Interviewer: What chemical problem does this site pose for a binder?

Designer: It mixes greasy side chains with acidic ones and polar backbone, spread over strands and loops. A binder has to cover the nonpolar patches while compensating the polar groups for the water it displaces. The target is a spore coat protein U/FanG domain-containing protein from Rhodobacterales, and the binder is a nanobody. All structures and binding outcomes here are computed predictions, not measurements.

Interviewer: The target sequence is: MAALMGAMLAVAVPAHAADTVTSNLGVSAVVLDTCTLNAATALSFASIDNSAPTSQAVPGSLAVVCTSTRSGISVSLGAGENASGGTRRMISTDGNYLPYSVYADAGHSSAVAAAENIYSGDVTAAIPLVIPVYGQIPAGSYNAGLYSDTILVTLTY

The starting nanobody is: QLQLVESGGGLVQAGGSLRLSCTASGRTFTMGWFRQGPGKEREFVALITVDEGLTYYADSVKGRFTISRDNAKNTLYLQMNSLKSEDTAVYYCAAEPPTDSRTDRKWYWGKGTRVTVSS

Predicted complex (target, then binder):
């Protein structure tokens, strides 16, 4: 029997060279070159007083962590789920809309339109890249309700 | 120019505790701690965001170190508990001033404070 046992074993492993796709067994390791993107803080506006309407602005943030140092990454913001005519909007549970804008800076001078990058540049391995996001709603009277929206954020690396 | 001044380093026995402080001369968006041990590259320790107070930690210090900030005093803290000899390093305060996220992202660094953990 050999010796036979080609079975040895061998073999076992051959496994298909293509079996080697992105993983290592035995001596080698594959370090995956990957990044994660999280919305670290949502944009949460305070309640609106219709009797004395004012503009509101709030900060939020995104975090990118990569396993390897990379250059040329980008993070873009979608239009949200409730946009009209290029304007982002939140929707209430009663179906009312509330427009809002997103900025790359605390001074609200660098608007981030749908599909625009809020960040382009480098990321250092294992160090969180925190990207500030600034939301603003204009002064106005709005129907009562709890308003929300969801923006798709895309990391390209 | 944003200036960062660390303090609180020293010699401490393994298992002990130490608190580092860092005062910034101006407004910041994020602040953090990095360290460089003997013969090693500088490594990330912890980071905090000014407005939201979100914290991030290197895996090697999670559960033992706590980063915090007093926004009124522009002061960053690192509480280091359950210290190990591997924590021996020069600890650097670092900060990013407020800026447009699409333009100038620049870290400013303190001169460092030495922490030595003896067995």
């Amino acid at each position: 029997m050999a010796a036979l046992m080609g079975a040895m074993l061998a073999v076992a492993v051959p496994a298909h060279a293509a079996d080697t796709v992105t993983s290592n067994l035995g001596v080698s390791a594959v370090v995956l070159d990957t990044c994660t993107l999280n919305a670290a803080t949502a944009l949460s506006f305070a309640s609106i007083d219709n009797s004395a309407p004012t503009s509101q602005a709030v900060p939020g943030s995104l975090a990118v962590v990569c396993t390897s140092t990379r250059s040329g990454i980008s993070v873009s913001l979608g239009a949200g789920e409730n946009a009209s005519g290029g304007t982002r909007r939140m929707i209430s549970t009663d179906g009312n809309y509330l427009p809002y804008s997103v900025y790359a800076d605390a001074g609200h001078s660098s608007a981030v339109a749908a599909a625009e990058n809020i960040y382009s540049g480098d990321v250092t391995a294992a160090i969180p890249l925190v990207i500030p996001v600034y939301g603003q709603i204009p002064a106005g009277s709005y129907n009562a309700g709890l308003y929300s929206d969801t923006i798709l954020v895309t990391l390209t690396y | 120019q944003l200036q960062l001044v660390e303090s609180g380093g020293g010699l401490v026995q393994a298992g002990g505790s130490l608190r580092l402080s860092c005062t910034a001369s101006g407004r910041t968006f994020t602040m953090g701690w990095f360290r460089q041990g003997p013969g090693k590259e500088r490594e990330f320790v912890a980071l905090i965001t000014v407005d939201e107070g979100l914290t991030y930690y290197a895996d090697s210090v999670k559960g033992r170190f706590t980063i915090s900030r007093d926004n009124a005093k522009n002061t960053l803290y690192l509480q280091m508990n359950s210290l190990k000899s591997e924590d021996t390093a020069v600890y650097y305060c670092a900060a990013e001033p407020p800026t447009d996220s699409r333009t100038d992202r620049k870290w400013y660094w303190g001169k460092g404070t030495r922490v030595t953990v003896s067995s």

Numbering runs sequentially along each chain, with no antibody scheme. Each trial is compared with the parent sequence, meaning the best design so far.

The binder's Arg105 lies against target Tyr119 and hydrogen-bonds to the backbone of target Val130. Does R105S help, hurt, or make no difference?

Designer: It is predicted to hurt badly. No reliable binding arrangement emerges, so there are no new contacts to describe. Serine is probably too short to reach that backbone.

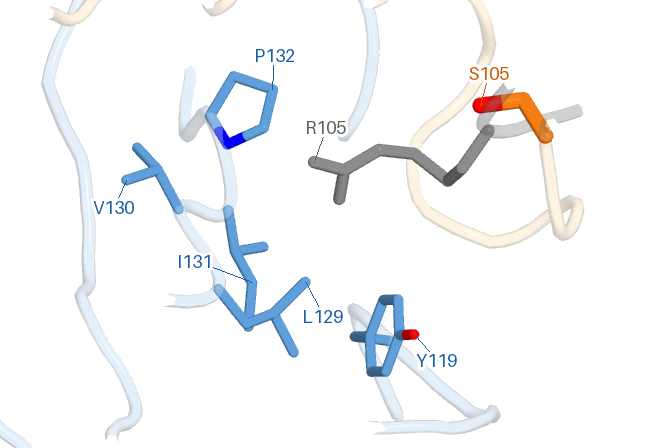
R105S near target Tyr119 and Val130, with the old side chain gray, the new one orange and target residues blue. The close-ups each come from a single predicted structure, whose polar contacts are dashed; the text goes by what most predictions agree on, which may be fewer bonds.

Interviewer: The binder's Arg102 touches target Ala104 and Ile118, hydrogen-bonds to Ser110, Ala111 and Asn117, and forms a salt bridge with Glu116. Does the R102I variant hold on more tightly?

Designer: Seemingly not; its predicted grip loosens sharply, and its placement becomes uncertain. A likely cause is that isoleucine's side chain offers neither charge nor hydrogen bonds.

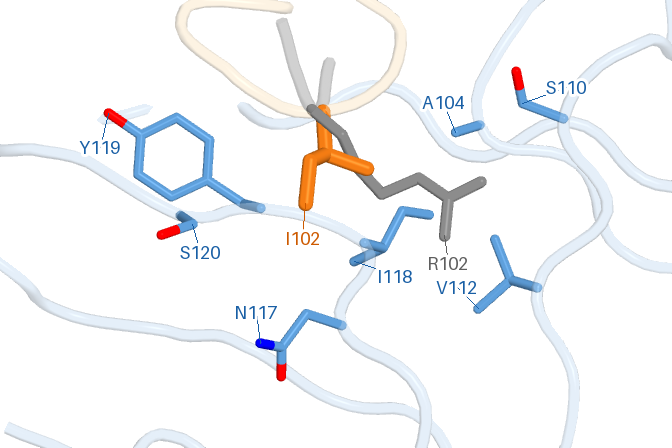
R102I beside target Ala104, Ser110, Asn117 and Ile118.

Interviewer: The binder's Asp100 hydrogen-bonds to target Ser110 and sits against target Asp105, another negative charge. How does D100P stack up against the parent sequence?

Designer: Ahead of it in predicted binding, so it is carried forward. Pro100 rests on target Pro132. The binder's Arg102 gains a backbone-to-backbone hydrogen bond with target Ser120, and its Arg105 reaches target Leu129, although its Ser101 loses hydrogen bonds. Proline may both relieve the repulsion and stiffen the loop in a useful shape.

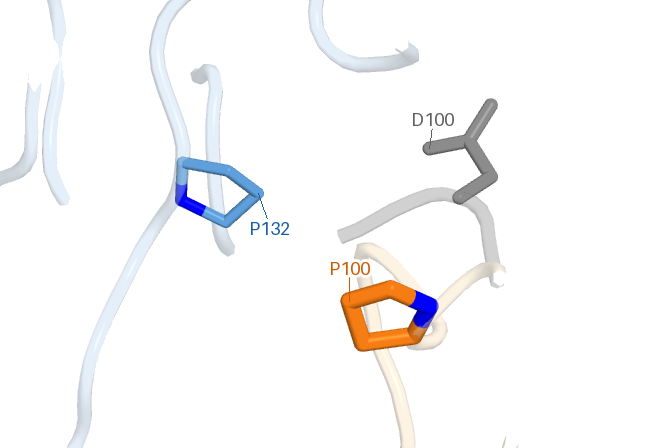
D100P by target Pro132, with the old binder laid onto the new pose.

Interviewer: The binder's Arg105 now meets target Tyr119, Leu129 and the Val130 backbone. Is binding gained or reduced with R105V?

Designer: Greatly reduced in the prediction, with no dependable complex. Valine is short and nonpolar, so it presumably cannot replace arginine's reach or hydrogen bond.

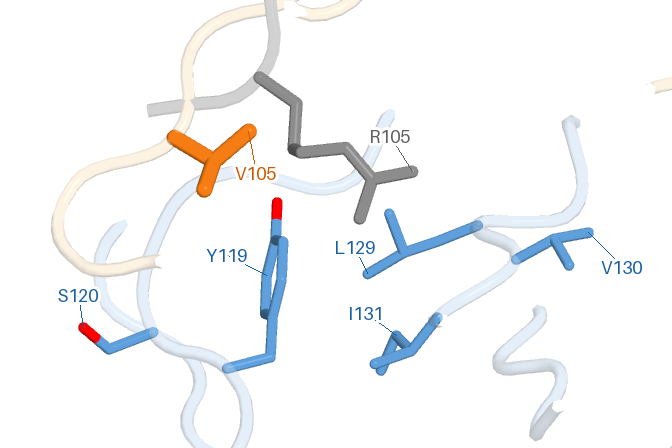
R105V near target Tyr119, Leu129 and Val130.

Interviewer: The binder's Tyr56 touches target Ala63 and Pro128, while its Arg105 still bonds to target Val130. Do Y56F and R105Y together enhance binding?

Designer: No, predicted binding falls steeply, and the nanobody cannot be placed with confidence. Losing arginine's bond to the target backbone is a plausible cause, but the effect of removing the hydroxyl at position 56 cannot be separated out.

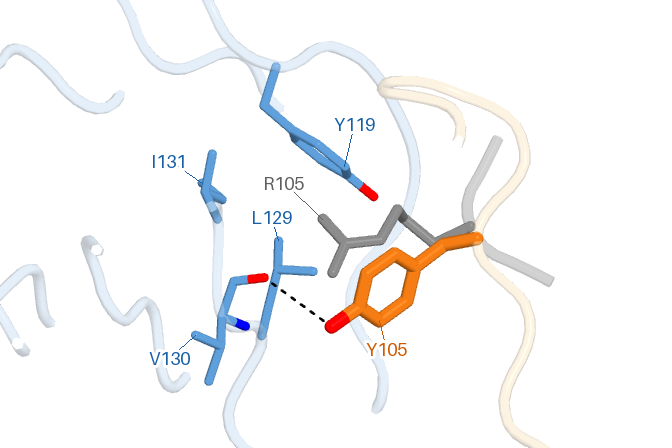
R105Y beside target Tyr119, Leu129 and Val130.

Interviewer: L54Y replaces a binder leucine touching target Ala40, and R105W replaces the arginine bonded to target Val130. Would this pair bind better or worse than the parent sequence?

Designer: Far worse, as computed, with no trustworthy arrangement. A rigid tryptophan may be unable to follow arginine's path to the backbone, though either substitution could contribute.

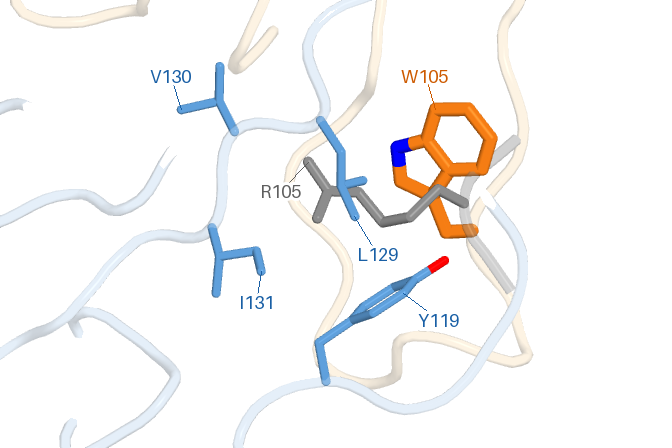
R105W near target Tyr119 and Val130, with the variant laid onto the earlier design's pose.

Interviewer: The binder's Pro100 rests on target Pro132. How would you rate P100M: helpful, harmful, or neutral?

Designer: Very harmful to predicted binding, leaving the complex unresolved. Methionine is also uncharged, so avoiding repulsion seems insufficient here. Proline's compact ring and restricted backbone probably matter too.

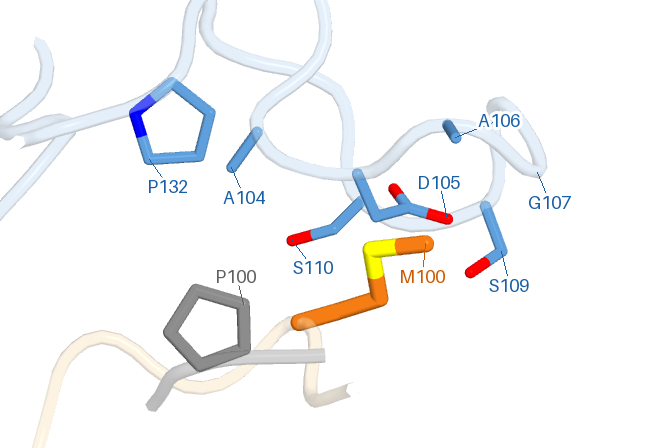
P100M near target Asp105, Ser110 and Pro132, with the variant laid onto the earlier design's pose.

Interviewer: The binder's Thr30 only grazes target Val130, and its Asp104 has no consistent partner on the target. With T30L and D104N, does it hold on more tightly?

Designer: Seemingly yes, by the prediction, and both join the parent sequence. Leu30 settles against target Val130, while Asn104 still makes no steady contact. Leucine may cover the greasy valine better, and removing a negative charge may suit an acidic site. Neither substitution can take the credit alone.

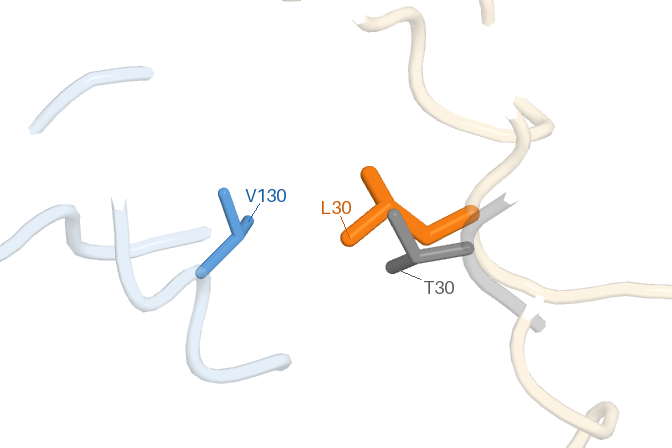
T30L beside target Val130.

Interviewer: The binder's Leu54 touches target Ala40 and Val130, and its Ser101 brushes target Tyr119. Its Arg102 lies against target Ala104 and Ile118 and bonds to the backbone at Asn117, Ile118 and Ser120. How do L54R, S101G and R102Y together stack up?

Designer: Far behind the parent sequence in predicted binding, with no credible bound geometry. Lost arginine bonds, a floppier loop from glycine, or a new charge beside nonpolar residues could each be responsible.

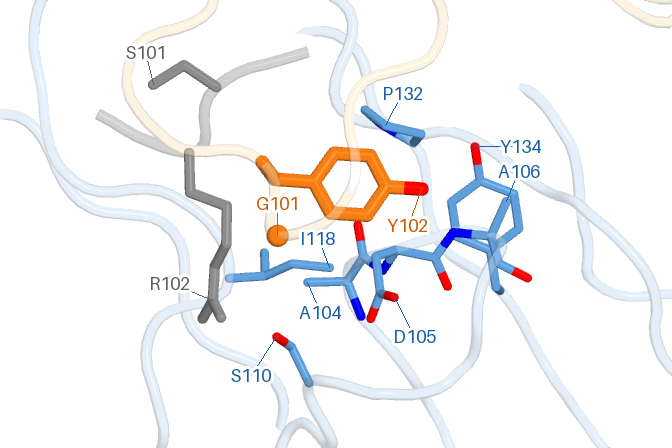
R102Y and S101G near target Ala104, Ser110 and Ile118, with the variant laid onto the earlier design's pose.

Interviewer: The binder's Phe29 spans target Val130 and Pro132, and its Arg102 holds the backbone around target Ile118. Is binding gained or reduced with F29P plus R102K?

Designer: Reduced, as modelled, and the nanobody shifts. Pro29 keeps target Pro132 but loses Val130. Lys102 forms a salt bridge with target Glu116 and bonds to Ala111 and Ser120, but not to Asn117 or Ile118. Lysine may partly stand in for arginine, although the cost cannot be divided between the substitutions.

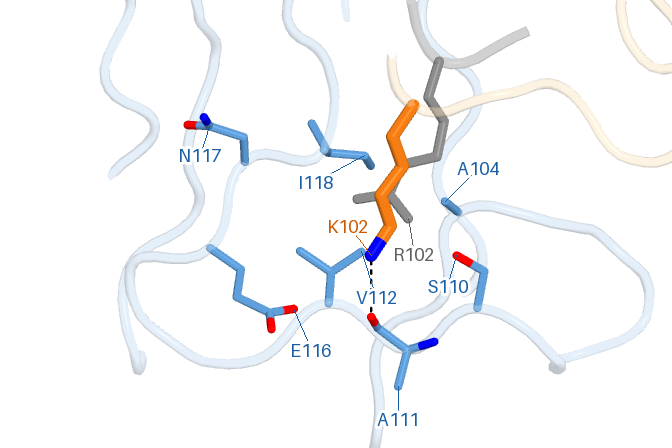
R102K among target Ala104, Ala111, Glu116 and Ile118.

Interviewer: The parent sequence keeps Arg102, bonded to target Asn117, Ile118 and Ser120. Does R102I enhance binding in this background?

Designer: No, it again cuts predicted binding severely and leaves no reliable placement. Nonpolar contact alone apparently cannot replace arginine's polar network.

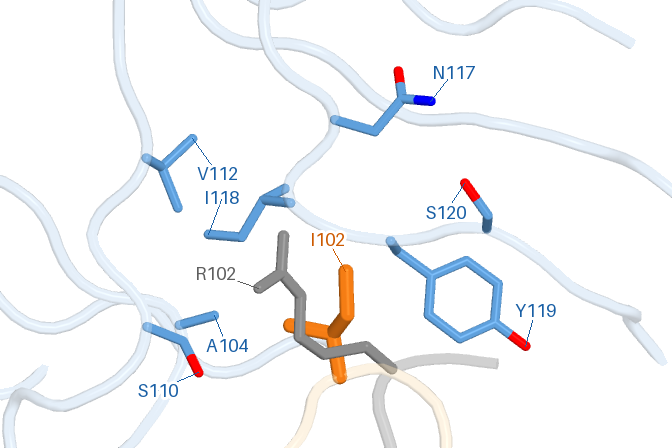
R102I near target Asn117, Ile118 and Ser120.

Interviewer: The binder's Phe29 covers target Val130 and Pro132, and its Tyr56 meets target Ala63 and Pro128. Would a variant with F29V and Y56V bind better or worse?

Designer: Far worse, by the prediction. Val29 retains only target Pro132, and Val56 only target Pro128. Each valine seems too small to bridge two strand residues as the ring does, though their separate costs are unknown.

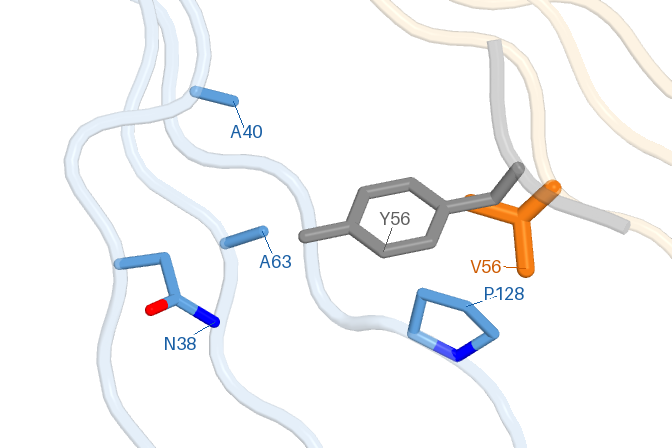
Y56V near target Ala40, Ala63 and Pro128.

Interviewer: The binder's Pro98 only skims target Tyr134. Is P98D helpful, harmful, or neutral?

Designer: About neutral for predicted binding, so proline stays. Asp98 contacts target Asp105 and Ala106 and hydrogen-bonds to the latter's backbone. That gain may be offset by repulsion from target Asp105 and by losses elsewhere, including the contact between binder Pro100 and target Pro132.

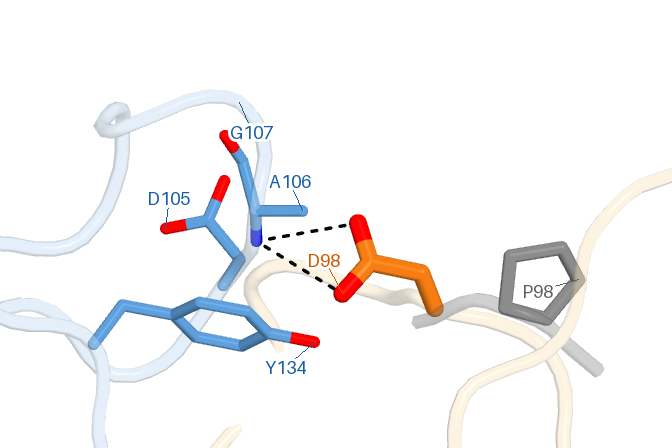
P98D beside target Asp105, Ala106 and Tyr134.

Interviewer: The binder's Arg105 lies along target Tyr119 and Leu129 and bonds to Val130. Does a variant with R105W alone hold on more tightly?

Designer: Seemingly not; its computed grip is far looser, with no settled arrangement. This substitution is damaging even without L54Y, suggesting that bulk cannot replace arginine's flexible reach, charge and hydrogen bond.

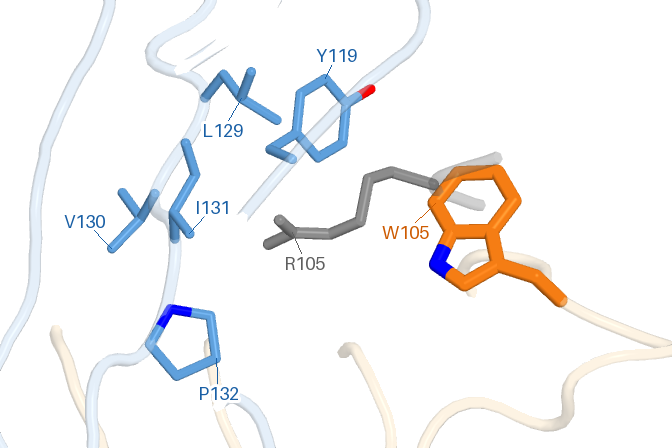
R105W by target Tyr119, Leu129 and Val130, with the variant laid onto the earlier design's pose.

Interviewer: R102F puts a ring where the binder's arginine touches target Ala104 and Ile118 and bonds to the nearby backbone. How does it stack up against the parent sequence?

Designer: Far behind in predicted binding, and its position on the target is unclear. Like isoleucine, phenylalanine has no side-chain hydrogen-bond donors, which probably leaves the target's carbonyls unsatisfied.

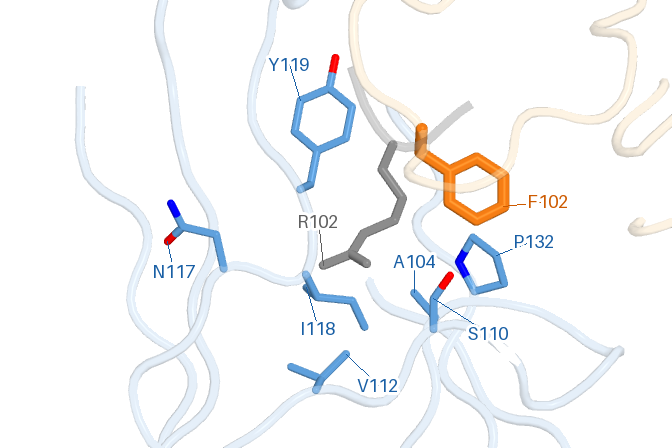
R102F near target Ala104, Asn117 and Ile118.

Interviewer: The binder's Phe29 rests across target Val130 and Pro132. Is binding gained or reduced with F29I?

Designer: Reduced, as modelled. Ile29 keeps target Pro132 but misses Val130, just as proline and valine do. Being greasy is apparently not enough; the position seems to need a ring's breadth.

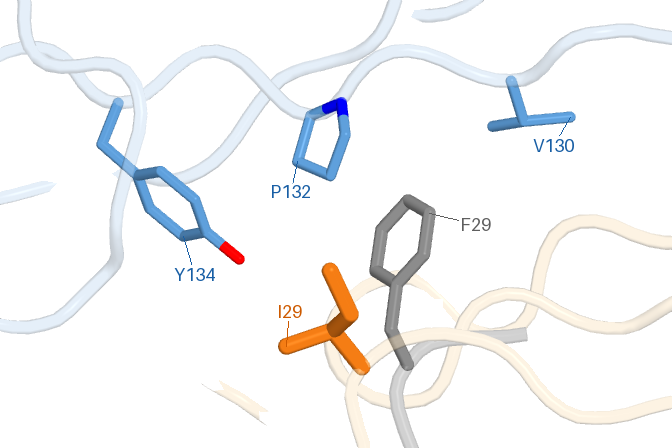
F29I beside target Val130, Pro132 and Tyr134.

Interviewer: F29W replaces that same phenylalanine over target Val130 and Pro132. Does it enhance binding?

Designer: Yes, it enhances predicted binding and enters the parent sequence. Trp29 touches both residues. Elsewhere, binder Arg102 gains a salt bridge with target Glu116, while binder Tyr56 loses target Ala63. The larger ring may cover the patch more fully.

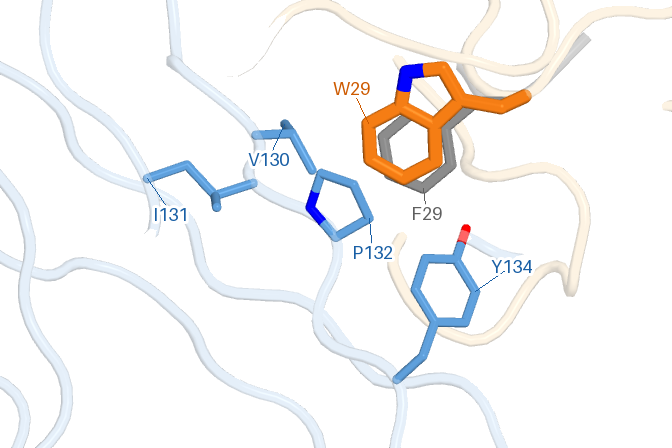
F29W by target Val130, Ile131 and Pro132.

Interviewer: The binder's Trp29 now covers target Val130 and Pro132, its Asp51 touches target Pro59, and its Leu54 touches target Val130. Would W29F, D51E and L54V together bind better or worse?

Designer: Better than the parent sequence, as computed, so all three are kept. Phe29 retains both partners. Glu51 keeps target Pro59 and adds a hydrogen bond to target Tyr134, while Val54 only brushes target Ala40 and Thr41. Binder Glu52 also gains a bond to the backbone of target Gly60. Glutamate's extra length plausibly helps, but no substitution is isolated, so this does not show that phenylalanine beats tryptophan.

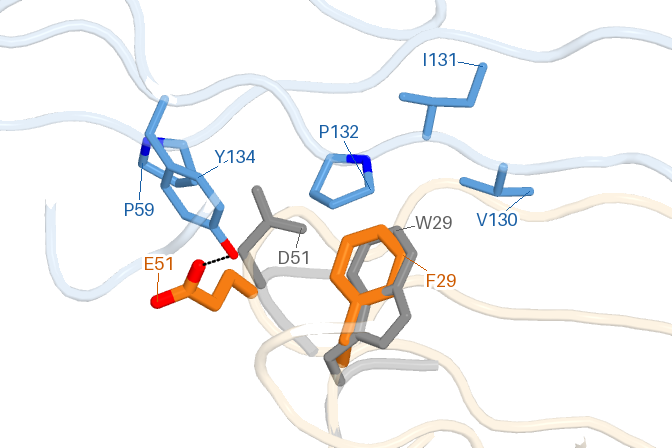
W29F and D51E near target Pro59, Val130, Pro132 and Tyr134.

Interviewer: Which design ranks best overall?

Designer: That one, with predicted binding far better than the start and a confidently modelled interface. It carries T30L, D51E, L54V, D100P and D104N.

Its sequence is: QLQLVESGGGLVQAGGSLRLSCTASGRTFLMGWFRQGPGKEREFVALITVEEGVTYYADSVKGRFTISRDNAKNTLYLQMNSLKSEDTAVYYCAAEPPTPSRTNRKWYWGKGTRVTVSS

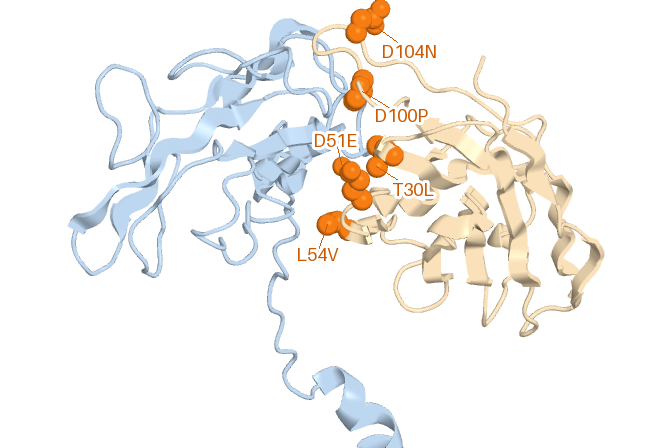
The whole final complex, with the target pale blue, the binder pale orange and side chains that differ from the start as orange spheres.

Interviewer: What does this target want from a binder?

Designer: The predictions favor arginines at binder positions 102 and 105, donating hydrogen bonds to the target backbone at Asn117, Ile118 and Val130, with Arg102 also pairing with target Glu116. They favor proline at 100, an aromatic ring at 29 spanning target Val130 and Pro132, and probably tyrosine at 56 over target Pro128. Binder Leu30, Glu51, Val54 and Asn104 are supported only in combination. The changes to avoid are short, nonpolar or aromatic replacements for those arginines, aspartate or methionine at 100, and smaller, nonaromatic side chains at 29.